Side-chain recognition between a minibinder and a DUF559 domain

The target is a DUF559 domain-containing protein from Mesorhizobium sp.

Target sequence: MDLHIYPQHPVGKYRLDFAIPDKRIAIELDGHEYHKTKYQRTNDAKRDRWLYGQGWTVLRFTGTEIHQDLDRCLDEICTLVGVGRLNRPQK

Starting minibinder: RPPPDDREFEVEINGRTVRFSARSRREARRKALLLVRLRERQGGRLALVRFDADGNPRVRLLR

This is the structural model for those sequences.
Amino acid sequence: MDLHIYPQHPVGKYRLDFAIPDKRIAIELDGHEYHKTKYQRTNDAKRDRWLYGQGWTVLRFTGTEIHQDLDRCLDEICTLVGVGRLNRPQK
Amino acid sequence: RPPPDDREFEVEINGRTVRFSARSRREARRKALLLVRLRERQGGRLALVRFDADGNPRVRLLR
């Protein structure tokens, strides 16, 4: 169980809140849950698409989801970590 | 371009200090909680961490 979770991991000009580089999974927490502007929404979308183009899978969670539905957030992350193993046929 | 995170926090998990940026103590607690719980799922056992009365890991502002 040696998947390392790195806080503040740099990729290009961005710094990921959390990263699992061995799986190219980025985990982003939305810190602007009260008053997210149109600019912030656009910038988050551009960031996520750029990361996708670099081979990263981005999971973005709101602060509300972390507070109220954490187990579901964790399930989504854990599913992505294991998708290649779970979905690959074994010989 | 996101606003800069210019505050640094730390949390102790299983005897190891983890440093990270957050814009507020509330955000820091949420980041710490996610990290703690994710590591518990990874390891299959509870993490040794201090919690506050609201059930969030205690974080310490460094700067």

Every structure and outcome here reflects a computer model's reading of the interface, and none is a laboratory measurement.

The first mutant combines L33→Q and Q42→H in the binder, and is strongly disfavored by the calculation. In the starting design, helix residue L33 rests against target L70, while Q42 touches target L3 and hydrogen-bonds to its backbone. The mutant cannot be placed reliably on the target. Trading a nonpolar contact for an amide may be costly, but either mutation could be responsible. The starting design remains the current lead.

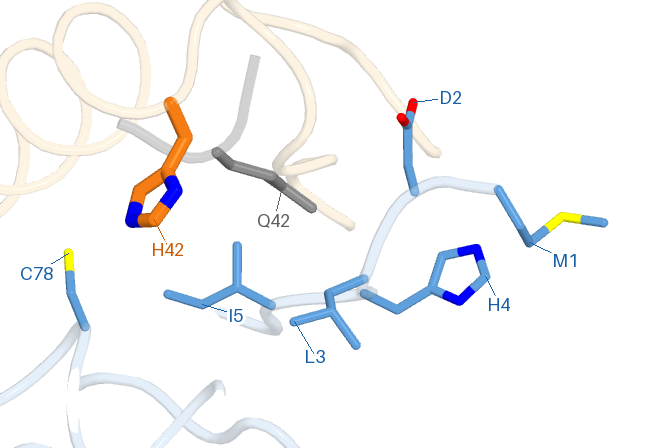
Q42→H near target L3, I5 and C78, with the old side chain in gray, the new one in orange and target residues in blue. Throughout, dashed lines are the polar contacts of just the one model drawn; some don't hold up in repeat predictions, and the text doesn't count them.

With S21→M and R23→Y, computed binding is essentially unchanged. On the binder's second strand, methionine lies against target Q8, which serine only grazes. In the following loop, tyrosine keeps the arginine's contact with target H32 but loses the hydrogen bond. A small gain may offset a small loss, and neither mutation is kept.

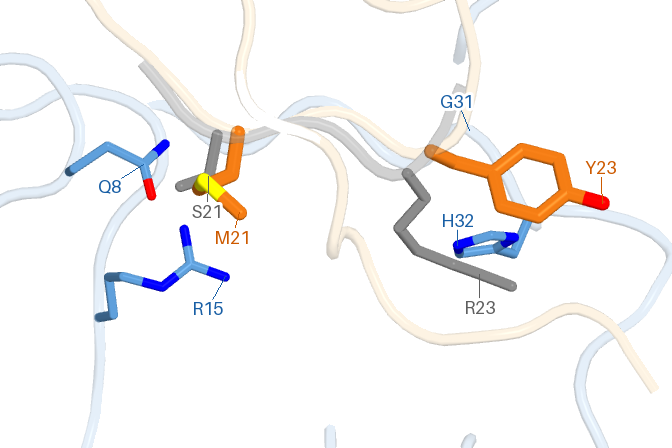
S21→M and R23→Y with target Q8, R15, G31 and H32.

The pair R19→T and L35→Y is neither favored nor disfavored by the calculation. Strand position 19 is peripheral with either side chain. In the helix, tyrosine retains the leucine's contacts with target I5 and F18 and also reaches P7, as does binder F20. There seems to be room for a ring here, but the added contacts bring no net benefit and the current lead stays.

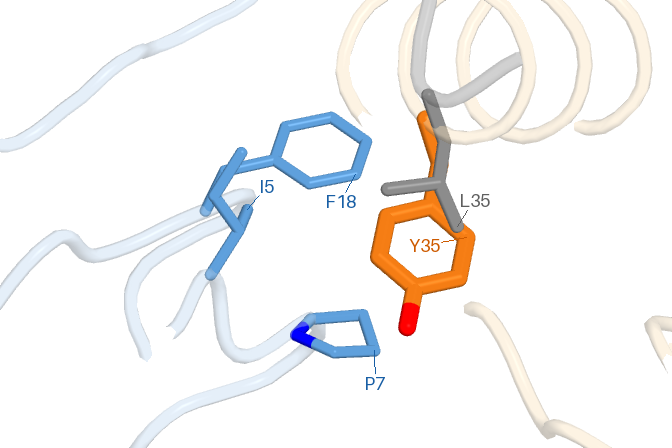
L35→Y with target I5, P7 and F18.

Introducing K31→H and L35→D is expected to reduce affinity sharply. Binder K31 lays its hydrocarbon stem against target F18 and L29 and forms a salt bridge with D17. Histidine is shorter and mostly neutral, while aspartate at 35 would bring a charge to the nonpolar target I5 and F18. Both are plausible reasons why no dependable binding geometry emerges.

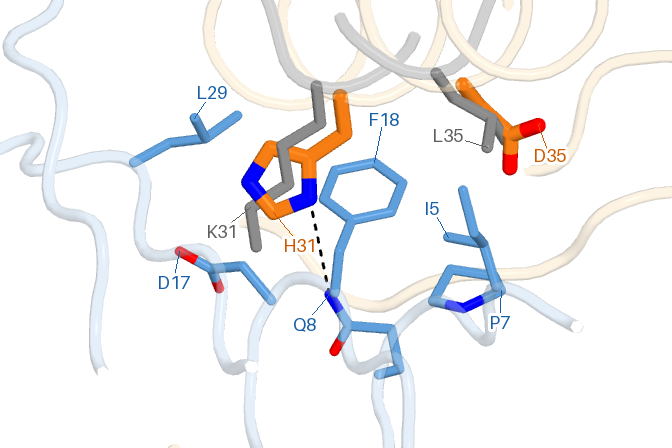
K31→H and L35→D with target I5, D17, F18 and L29.

The mutant with E27→A and K31→P is far inferior by the score, and its placement on the target is uncertain. Binder E27 only brushes target G31, so alanine has little contact to lose. Proline is the likelier cause, since it cannot pair with target D17 and tends to disrupt helices.

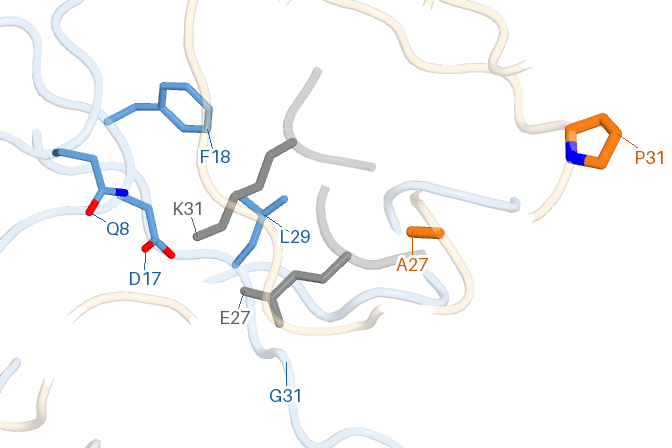
E27→A and K31→P, overlaid on the earlier design's pose, with target D17, F18, L29 and G31.

When K31→R is paired with Q42→E, computed binding goes down steeply, again without a reliable complex. Arginine preserves the positive charge, but its broad, flat tip may not fit where lysine meets target D17. Glutamate, unlike the glutamine it replaces, cannot normally donate a hydrogen bond and puts a charge beside target L3. The two effects cannot be separated.

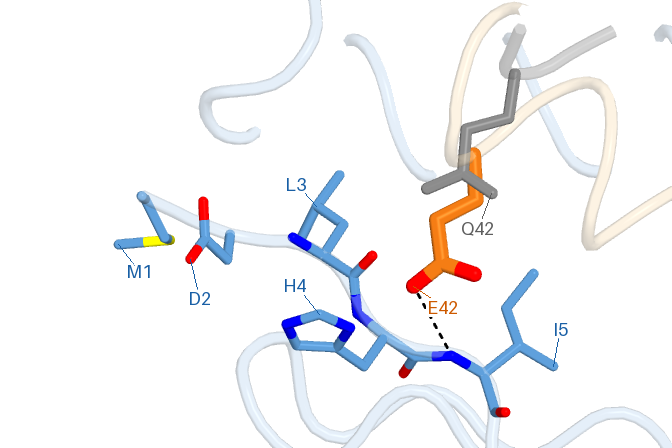
Q42→E with target residues M1 through I5.

The single mutation E27→H is expected to enhance affinity. Where glutamate hardly meets the target, histidine lies against target L29, D30 and G31 and hydrogen-bonds to the backbone of L29. A compact polar ring appears to suit this exposed stretch of backbone, and removing a negative charge near target D30 may also help. Binder L34 loses contact with target L29, and binder L35 with target I5, yet the balance is favorable. This mutant becomes the current lead.

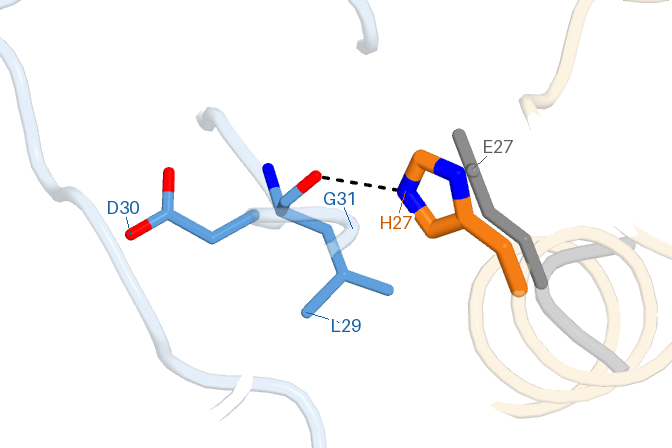
E27→H with target L29, D30 and G31.

On this background, K31→R with L35→I is heavily disfavored by the calculation, which finds no trustworthy arrangement of the two chains. Both mutations look conservative. Isoleucine, however, branches close to the backbone and may meet target F18 differently from leucine. Arginine at 31 has now fared poorly with two different partners, which suggests that positive charge alone is insufficient there.

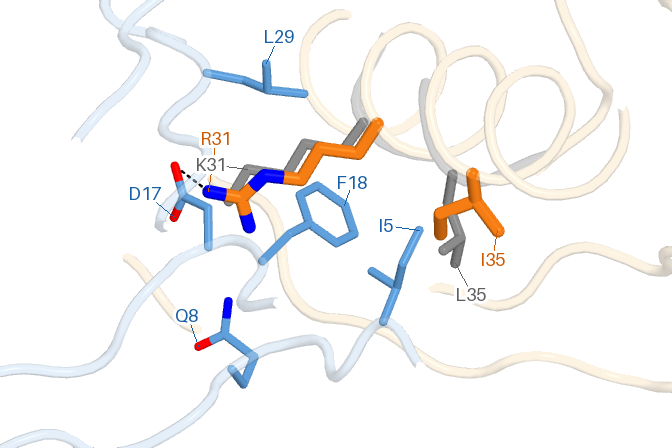
K31→R and L35→I with target I5, D17, F18 and L29.

Computed binding goes up with R1→N and Q42→L. Binder residue 1 has no persistent target contact in either form. Leucine at 42 gives up the hydrogen bond to the backbone of target L3 but stays against I5, which binder R39 now also touches. A nonpolar side chain plausibly suits this hydrophobic edge better, although R1→N cannot be excluded as a contributor. Both mutations enter the current lead.

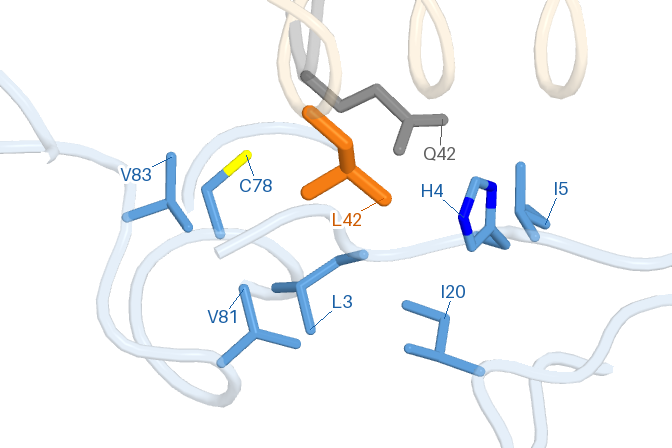
Q42→L with target L3, I5, I20, C78, V81 and V83.

The combination of R23→S and G43→A is superior by the score. Serine keeps the contact and hydrogen bond with target H32, though it no longer reaches G31. Binder P2 and P3 now settle against target H32, with P2 also meeting H35, perhaps because the smaller side chain leaves room. Binder H27 loses its packing against target L29, and binder R37 a salt bridge with target D71. Alanine at 43 makes no lasting contact but may steady the end of the helix. Both mutations are carried forward, with their separate shares unknown.

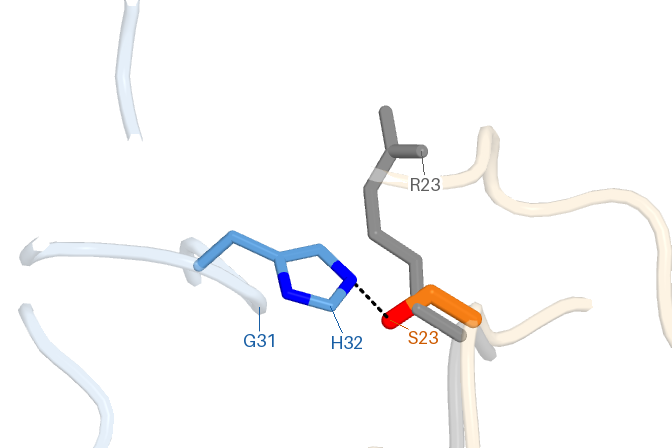
R23→S with target G31 and H32.

The mutant carrying R41→H and G44→Q ties with the current lead in computed binding. Binder R41 forms salt bridges with target D71 and D75 while lying along L74 and C78. Histidine keeps the nonpolar contacts and exchanges the bridges for hydrogen bonds to target R85 and the backbone of L86. Glutamine at loop position 44 adds another, to the backbone of target G84. These bonds to the target's tail may compensate for the lost charge pairs. Neither mutation is adopted.

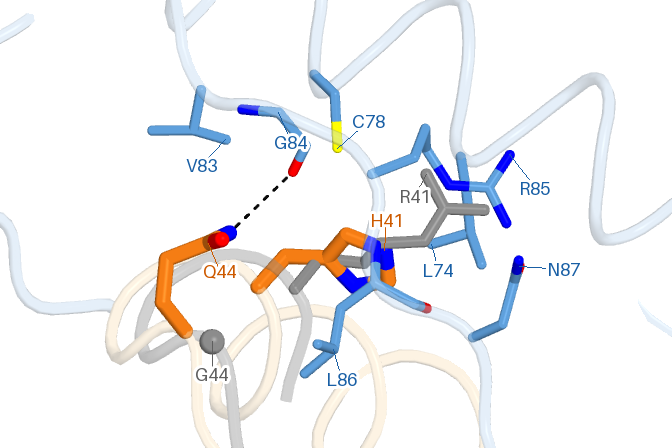
R41→H and G44→Q with target L74, C78, G84, R85 and L86.

Together, R37→N and R41→W are expected to reduce affinity greatly. Asparagine still touches target L70 and L74, as arginine does. Tryptophan covers target D71, L74, D75, C78 and R88 but cannot form salt bridges, and binder P2 and P3 lose their contacts with the target's H32 loop. Covering two carboxylates without a countercharge may be costly, though the mutation at 37 could contribute.

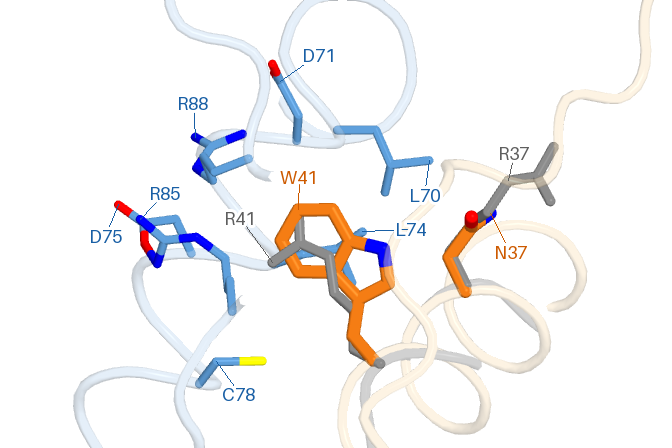
R37→N and R41→W with target L70, D71, L74, D75, C78 and R88.

For K31→L with L46→V, computed binding goes down a long way. Binder position 46 stays clear of the target. Leucine at 31 touches the same target residues as lysine, D17, F18 and L29, but lacks the salt bridge. The binder shifts, and its P2 and P3 leave the target's H32 loop. Although the mutation is not isolated, this suggests that position 31 needs the lysine's charge as well as its stem.

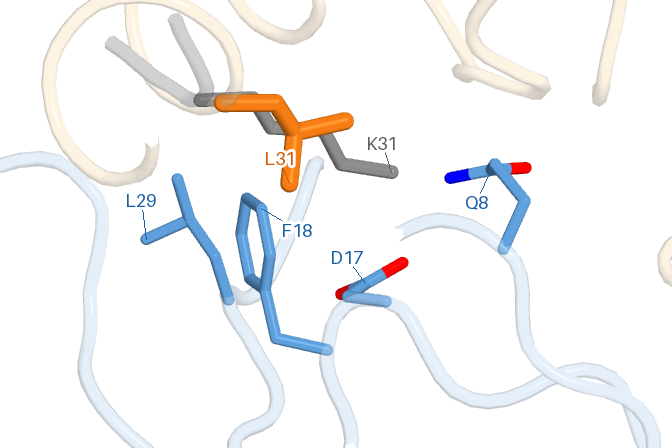
K31→L with target Q8, D17, F18 and L29.

The calculation strongly disfavors K31→G with L34→A and yields no credible bound structure. Glycine removes the whole lysine side chain and is a poor helix former, while alanine shortens a leucine that contacts target F18 and I66. Together they probably hollow out the middle of the interface.

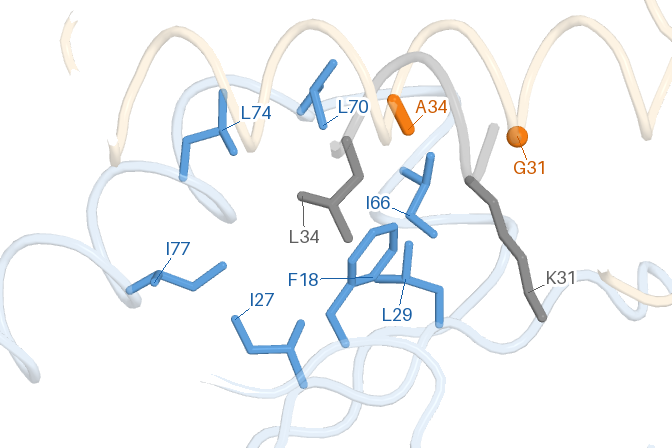
K31→G and L34→A with target F18, L29 and I66.

A mutant bearing S21→N and R41→Y is inferior by the score. Asparagine preserves the hydrogen bond that serine makes to target Q8 in the current lead. Tyrosine stays on target L74 and C78 but forfeits the salt bridges to D71 and D75, and binder R37 picks up only the one to D71. The lost charge pairing, without the tail bonds seen with histidine, is the likelier explanation.

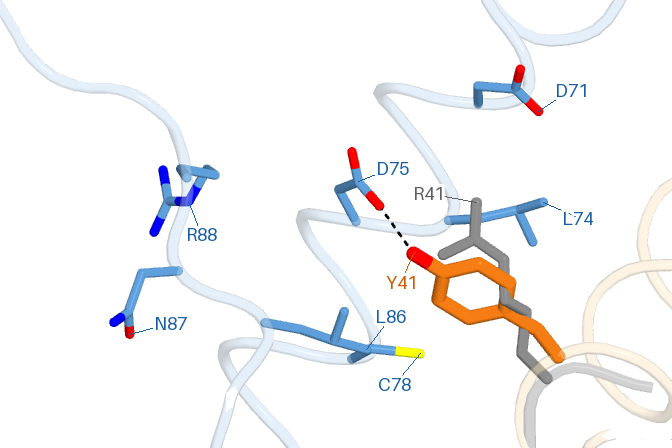
R41→Y with target D71, L74, D75 and C78.

The mutations P3→D and G44→V are expected to reduce affinity considerably. Binder P3 rests on target H32, whereas aspartate only skims H32 and Q40. Valine at 44 gains contacts with target L3 and I5, but the binder moves and its P2 loses target H32 and H35. Either removing the proline or replacing a flexible glycine just past the helix could cause the shift. Neither is kept.

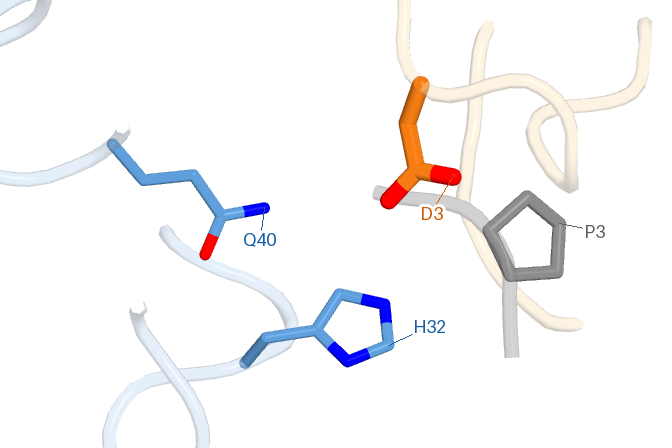
P3→D, with the earlier binder overlaid on the new pose, beside target H32 and Q40.

The best design overall carries R1→N, R23→S, E27→H, Q42→L and G43→A. It is far superior to the starting design by the score, and its interface is modelled with confidence.

Final minibinder: NPPPDDREFEVEINGRTVRFSASSRRHARRKALLLVRLRERLAGRLALVRFDADGNPRVRLLR

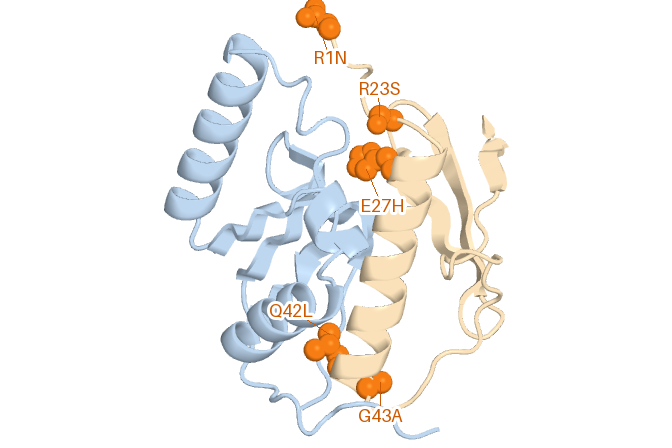
The final complex, with the target in pale blue, the binder in pale orange and side chains that differ from the start as orange spheres.

Against this target, the predictions favor a helix with a nonpolar face. Binder L33, L34, L35, L38 and L42 cover target I5, F18, I66, L70, L74 and I77, helped by R30 and R37, and tyrosine appears tolerated at 35. Lysine is preferred at 31, where it spans target F18 and L29 and pairs with D17. Every mutant replacing it fares much worse, though each carries a second mutation. Arginine at 41 suits target D71 and D75, and histidine holds level when accompanied by Q44.

Around this core, the predictions favor histidine at 27 against the backbone of target L29, and a small hydrogen-bonding residue at 23 with prolines at 2 and 3 against target H32. Binder V18, F20 and S21 line target P7 and Q8. Judging from paired mutations, the features to avoid are polar or shortened side chains at 33 and 34, acidic ones at 3, 35 and 42, and large aromatic rings at 41. Extra contacts bring little predicted benefit when they come at the expense of a salt bridge or the hold on the target's H32 loop.